Q: The target is a flavodoxin-like domain-containing protein from Halanaerobiales: MQKILIIHSEEGNIEEIARGIAEGARKNGHQVDILSTRDRGRVVSFFPYDLILVGSPTRGIFKGKIGKDLPPYLRECKRTAGKTAMAFVTPRFFATTTALKKVMAELEKLGCFVKNFASLKNRGEAVRFGEKL

The starting binder is a nanobody: QVQLQESGGGLVQAGGSLRLSCAASGQTSSISQMGWFRQAPGKEREFVALINRSGSRTYYADSVQGRFTISRDNAETTVYLQMNSLKPEDTAVYYCAAVVIKEGRELTPTEYWGQGTQVTVSS

Computed backbone of the complex, before any changes:
């Protein structure tokens, strides 16, 4: 059993994806907390978690963009160095890879050990991904 | 495939220094991060230090900040951990780790670990 934190931006359907991941991970006996970048005014620490997942919808057609609230939200997180992390996005046209790289880069700036990433188009894929955690 | 080989462990008195090396071989150009973790007897493996691909950013656990320095030699793909002002609580097996993340397929990251090198700090 691991303790997992999922952080997602507030745009698109990324919250449904995050909840799908949590559903799958909980079926596998993990504890999962979910936070949205709209949840302001709290100190978020990575310290109590074994795994951090960070997700954004993919924006754009060719050069992918991520939710604009995500980088400043992540910069306020504490005790991030050395935590194992993964990035996830929803797919979009030709922009998916660039968006994934941007989420990964934000995690790397926090000193996270970034092991993995996923493109998850719907809740069903998210649940199956969560079950493998 | 990436292979990691640690060296430089040993027995040292408290207050002393050691320098660990981790040589990476194989398909090393795809390594995204490298770092050091340690495991003391009866404890879980814990983070020590991490360095990014270019060497421009380093990160440390609070317990070693100011005493340990991670660095890398880009020409040889070797990562070092300089450990100064050693304490008995630094006694552990030290593991080198590397992450390869490939574009394309949905996600099979490959993390590689060395076999570990023992560091023992006597009082």
């Amino acid at each position: 059993m691991q303790k997992i934190l999922i952080i997602h931006s507030e745009e698109g359907n990324i919250e449904e994806i995050a909840r799908g991941i949590a559903e799958g991970a909980r079926k596998n006996g993990h504890q999962v907390d979910i936070l949205s970048t709209r949840d302001r005014g709290r100190v978020v620490s990575f310290f109590p978690y074994d795994l951090i997942l960070v997700g954004s919808p993919t924006r754009g057609i060719f050069k992918g963009k991520i939710g604009k609230d995500l980088p400043p939200y992540l910069r306020e997180c504490k005790r991030t160095a050395g935590k194992t992390a993964m990035a996830f996005v929803t797919p979009r046209f030709f922009a998916t890879t660039t968006a994934l790289k941007k989420v990964m880069a934000e995690l790397e700036k926090l000193g996270c050990f970034v092991k993995n990433f996923a493109s998850l188009k719907n809740r069903g894929e998210a649940v199956r991904f969560g079950e493998k955690l | 495939q990436v292979q990691l080989q640690e060296s430089g462990g040993g027995l040292v008195q408290a207050g002393g220094s050691l320098r660990l090396s981790c040589a990476a071989s194989g398909q090393t150009s795809s390594i995204s991060q490298m770092g050091w973790f340690r495991q003391a007897p009866g404890k879980e493996r814990e983070f020590v230090a991490l360095i990014n691909r270019s060497g421009s950013r380093t990160y440390y656990a609070d317990s070693v900040q100011g005493r340990f320095t991670i660095s890398r030699d880009n020409a040889e793909t070797t990562v070092y951990l300089q450990m100064n002002s050693l304490k008995p609580e630094d006694t552990a097996v030290y593991y080198c780790a590397a992450v390869v993340i490939k574009e394309g397929r949905e996600l099979t990251p490959t993390e590689y670990w060395g076999q570990g090198t023992q560091v023992t700090v006597s009082s």

Where do they meet?

A: Binder F37, L50, A97 and V99 surround target F113, while binder Y59 lies against target K109, L110 and G111, where a helix ends. CDR3 reaches the strand residue F117 of the target, and salt bridges form with target R79, K101 and K115. All structures and binding effects here are computed, not measured. Numbering is sequential along each chain, not by an antibody scheme.

Q: Each step mutates the incumbent, the best design so far. Is R57Y, in CDR2, predicted to be an improvement?

A: No, a large setback. The arginine only grazes target K109, yet with tyrosine the binder cannot be placed reliably. So slight a contact does not explain the loss.

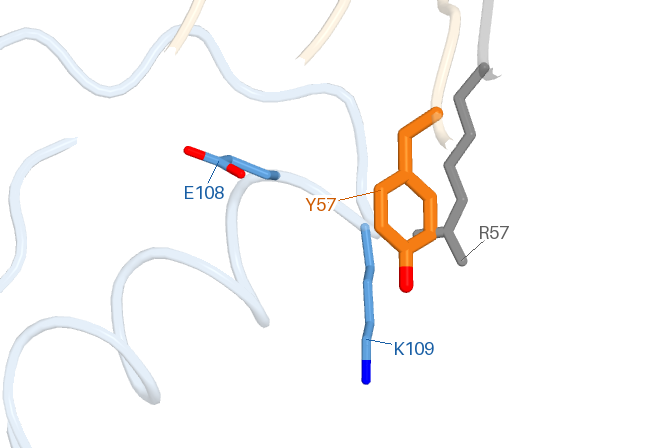
R57Y near target E108 and K109, with the old side chain gray, the new one orange and target residues blue. Each close-up shows one of several predicted models, with close polar atoms joined by dashes; the text counts only contacts that most of the models share.

Q: Assess whether E111V, in CDR3, damages predicted binding.

A: It does, severely. The glutamate forms a salt bridge with target K115, and the valine variant has no dependable binding geometry. Losing that charge pair is the likely cause.

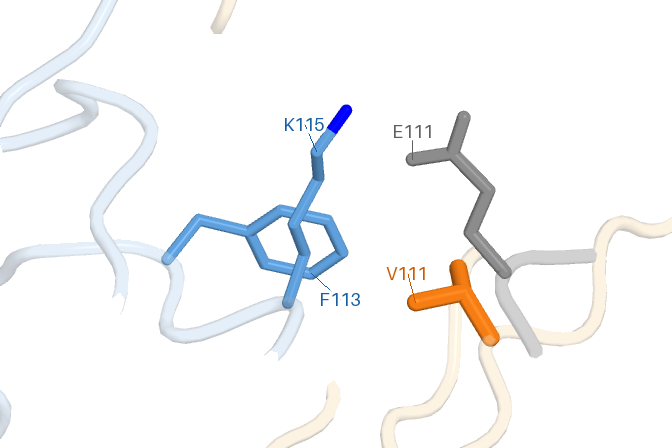
E111V beside target F113 and K115.

Q: Does Y59W, in CDR2, make the modelled binder stickier?

A: No, about equally sticky, so the starting design stays. Tryptophan still covers target A81, K109, L110 and G111 and adds packing on E108, but lacks tyrosine's hydrogen bonds to the target backbone at E108 and K109. The broader ring may compensate.

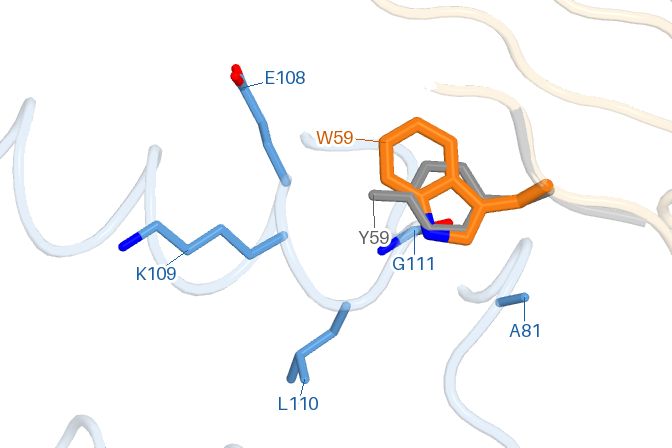
Y59W with target A81 and E108 through G111.

Q: Claim: V99S, in CDR3, gives a better binder. Agree or disagree?

A: Agree, it is predicted to bind better and becomes the incumbent. Serine touches target F113 as valine does. Binder E111 now also meets that ring, while binder E103 stops packing against target K101. A smaller side chain may let its neighbors settle closer.

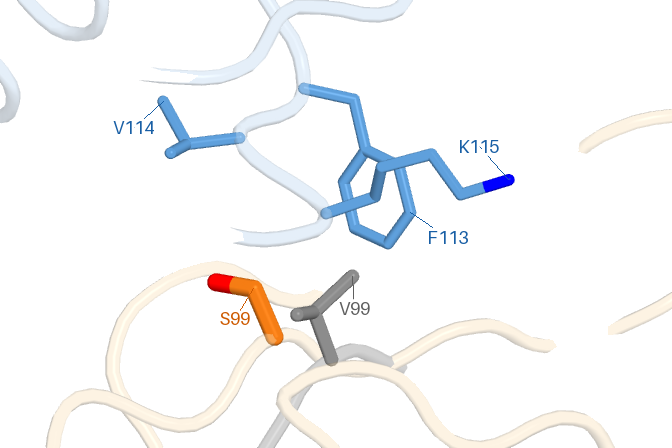
V99S beside target F113, V114 and K115.

Q: Is N52L, in CDR2, expected to improve on that?

A: No, it is roughly equal and is not kept. Asparagine has no steady partner, whereas leucine rests against target E108. Binder S99 gains a hydrogen bond to the backbone of target V114, but binder E111 loses its bridge to target K115, so the changes may cancel.

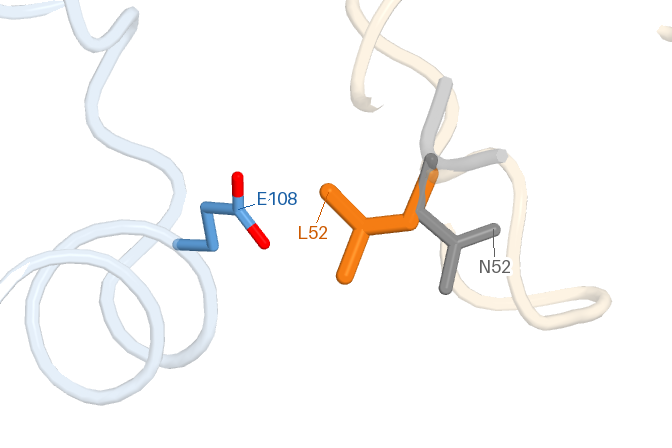
N52L beside target E108.

Q: Does L50N, also in CDR2, damage computed binding?

A: It does, badly. Leucine lies against target F113, and with asparagine no convincing complex emerges. A polar amide is probably a poor partner for that aromatic ring.

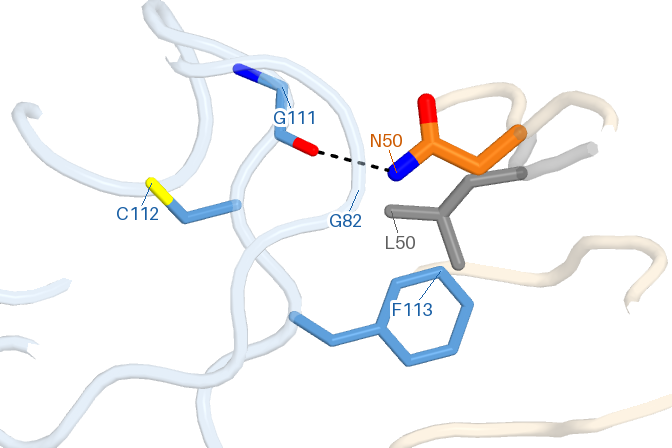
L50N with target G82, G111, C112 and F113.

Q: Does T110S, in CDR3, make the binder stickier?

A: Yes, stickier in the prediction, and it joins V99S in the incumbent. Threonine hydrogen-bonds to the backbone of target K115 and N116 and touches target F117; serine merely brushes K115. Binder I101 gains contact with target F117, and binder Y59 loses target A81. These contacts do not readily explain the gain.

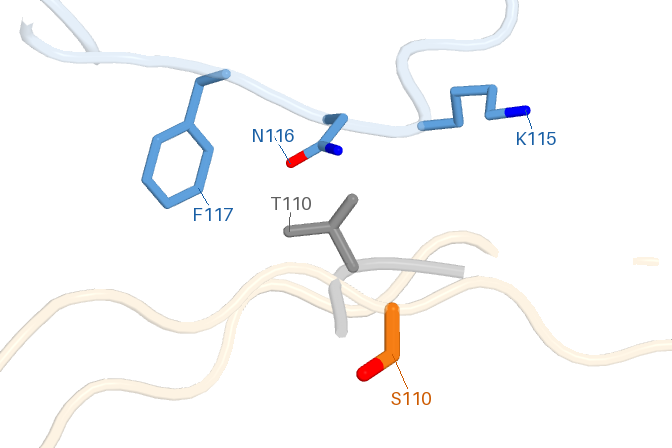
T110S beside target K115, N116 and F117.

Q: Claim: Y59N binds better than this incumbent. Agree?

A: Disagree; predicted binding is far worse. Asparagine reaches only target G111, giving up the packing on target K109 and L110 and the backbone hydrogen bonds. It seems too short to span the helix end.

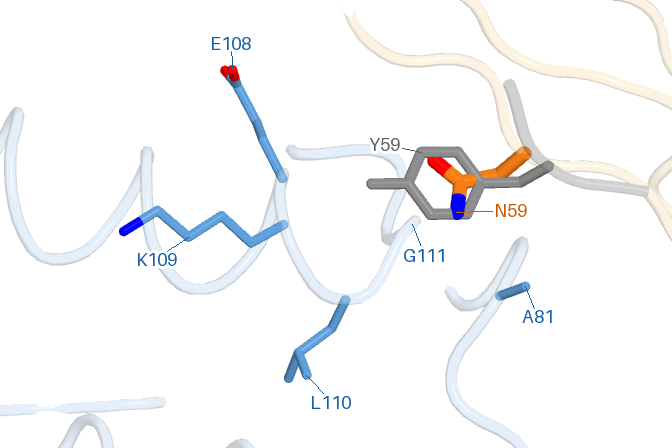
Y59N with target A81 and E108 through G111.

Q: Is L107V, in CDR3, a predicted improvement?

A: No, a move backward. Like leucine, valine touches target T97 and F117, but binder I101 shifts from target F117 to M104, and binder E44 approaches the similarly negative target D50. The shorter branch may seat the loop less well.

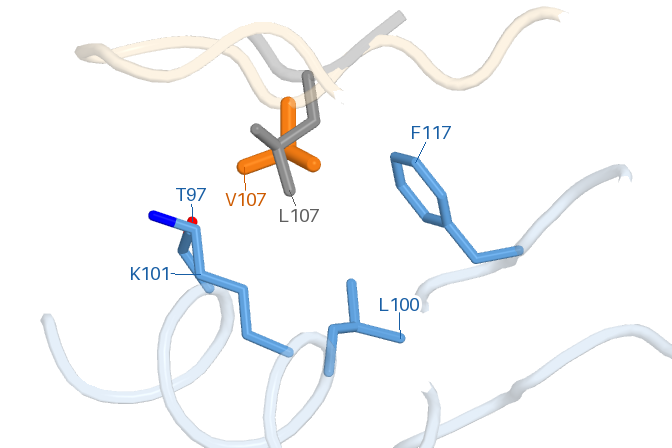
L107V with target T97, L100, K101 and F117.

Q: Assess whether A98V, in CDR3, harms binding.

A: It doesn't; modelled binding is stable, and the incumbent stands. Both side chains hardly reach target F113, so the added bulk finds no new contact.

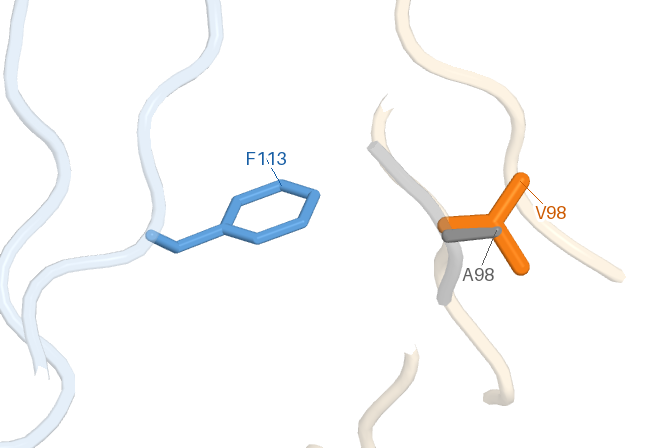
A98V near target F113.

Q: Does L107R make the binder stickier?

A: No, it is predicted to be far less sticky. Leucine's contact with target T97 disappears, and arginine only skims target F117. A positive charge probably suits this largely nonpolar patch poorly, especially near target K101.

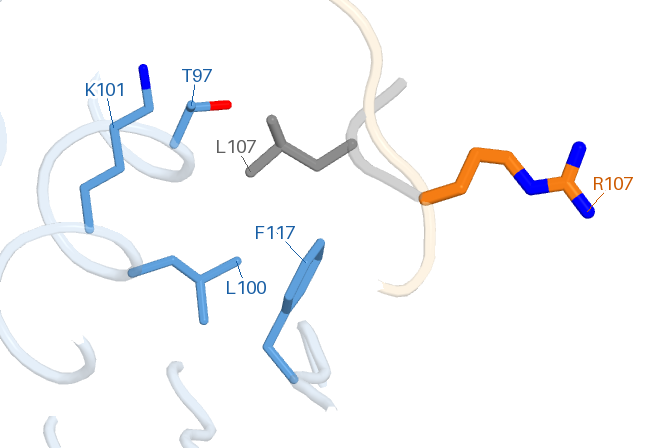
L107R with target T97, L100, K101 and F117.

Q: Claim: P109R, in CDR3, beats the incumbent. Agree or disagree?

A: Agree, computed binding is far better, and it is carried forward with V99S and T110S. Proline touches target N116 and F117. Arginine keeps both, extends to target M104 and V114, hydrogen-bonds to the V114 backbone and forms a salt bridge with target E108. Its long stem and charged tip appear to suit this mixed surface. Farther off, binder D62 regains its bridge to target R79.

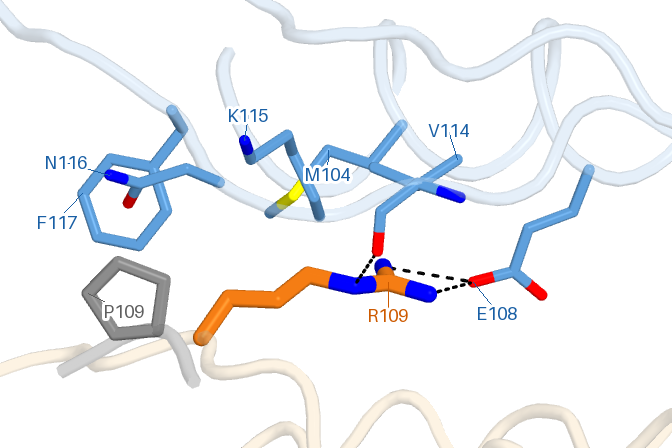
P109R with target M104, E108 and V114 through F117.

Q: Is S32R, in CDR1, expected to be an improvement?

A: No, roughly equal, so it is dropped. Serine scarcely meets target E108, while arginine packs there and forms a salt bridge. With binder R109 already pairing with that glutamate, another positive charge may add little.

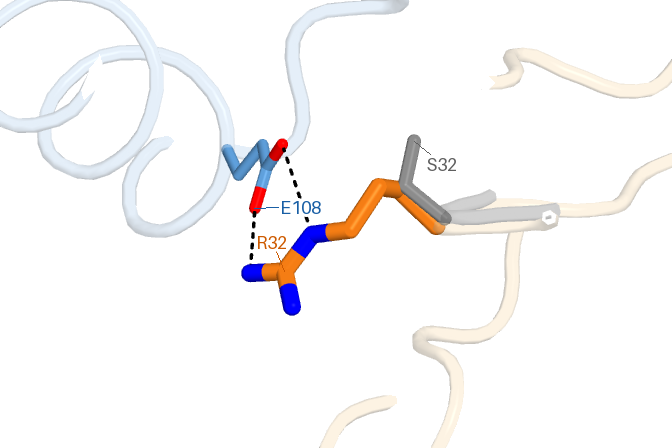
S32R beside target E108.

Q: Assess whether A98Q damages binding.

A: It does; predicted binding suffers. Glutamine, like alanine, makes only glancing contact with target F113, so the interface offers no clear explanation.

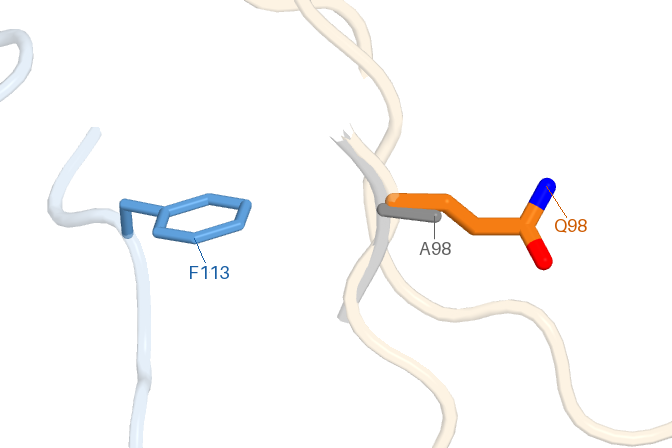
A98Q near target F113.

Q: Does Y59K make the modelled binder stickier?

A: No, much less sticky. Lysine retains target A81 and G111 but loses target K109 and L110, along with the backbone hydrogen bonds. Taken with the tryptophan and asparagine results, this suggests that a broad aromatic face matters more than length.

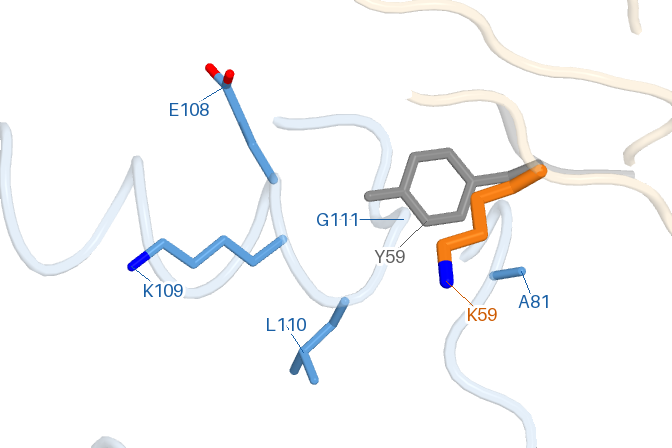
Y59K with target A81 and E108 through G111.

Q: Claim: R57Y, made on the present incumbent, gives a better binder. Agree?

A: Disagree; it is again predicted to bind far worse. Arginine's faint contact with target K109 goes, and tyrosine finds no lasting partner. Binder R109 also loses target M104 and N116, and binder A97 loses target F113, so the harm may be indirect.

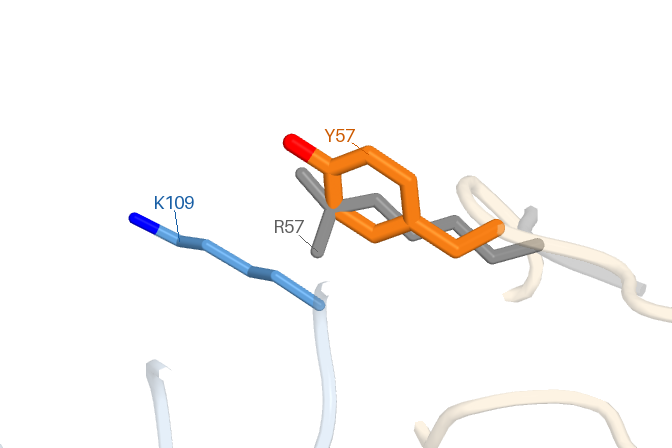
R57Y near target K109.

Q: Is R109K predicted to improve on the incumbent?

A: No, it loses ground. Lysine preserves arginine's packing and the bridge to target E108, but not the hydrogen bond to the backbone of target V114. Binder E111 also loses its bridge to target K115. Arginine's branched tip probably serves both acid and backbone in a way lysine's amine cannot.

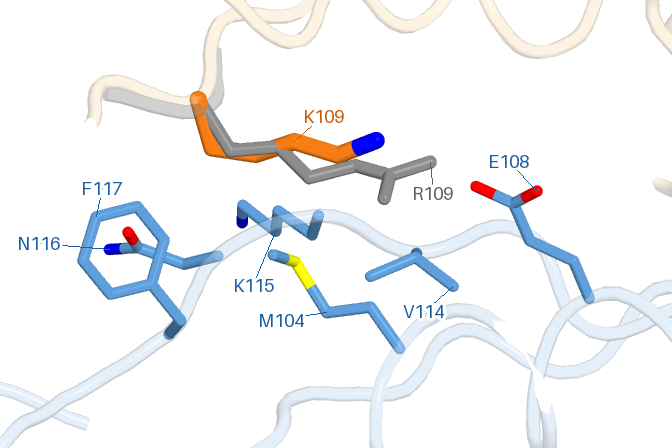
R109K with target M104, E108 and V114 through F117.

Q: Does A98P damage computed binding?

A: It does, heavily. Proline stays as marginal to target F113 as alanine, but the binder loses the S99 hydrogen bond to target V114, the E103 bridge to target K101 and the R109 contact with target M104. Proline's constrained backbone may distort the base of CDR3.

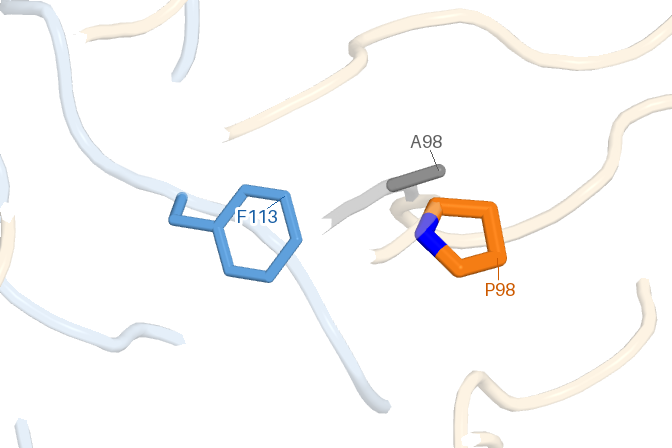
A98P near target F113.

Q: Which design comes out best overall?

A: The one carrying V99S, T110S and P109R, with a confidently modelled interface and far better predicted binding than the start: QVQLQESGGGLVQAGGSLRLSCAASGQTSSISQMGWFRQAPGKEREFVALINRSGSRTYYADSVQGRFTISRDNAETTVYLQMNSLKPEDTAVYYCAASVIKEGRELTRSEYWGQGTQVTVSS

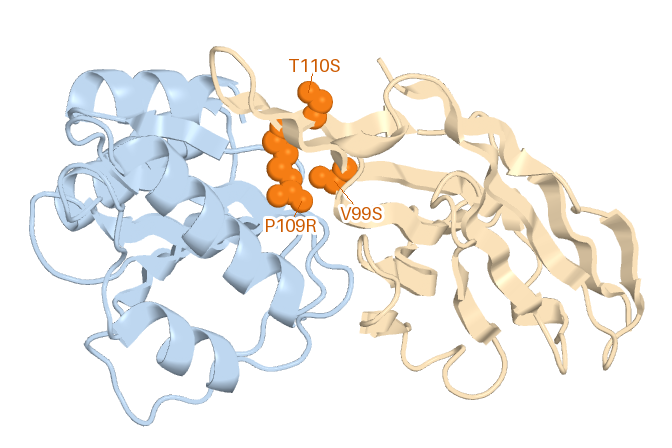
The final complex, with the target pale blue, the binder pale orange and the side chains from V99S, T110S and P109R as orange spheres.

Q: What does this target want from a binder?

A: The predictions favor a mostly nonpolar cradle for target F113, built from binder F37, L50 and A97 with a small serine at 99. They favor an aromatic residue at binder 59 over the helix end, leucine at 107 against target F117, and serine over threonine at 110. The largest gain comes from arginine at binder 109, which links target E108 with the V114 backbone. Around these, binder Q33 hydrogen-bonds to the target backbone, and binder D62, E103 and E111 pair with target R79, K101 and K115.

On the binder, the predictions argue against asparagine at 50, tyrosine at 57, asparagine or lysine at 59, glutamine or proline at 98, valine or arginine at 107, lysine at 109 and valine at 111. Extra contact with target E108 from binder 32 or 52 brings no computed benefit, while binder 57 and 98 call for care despite hardly touching the target.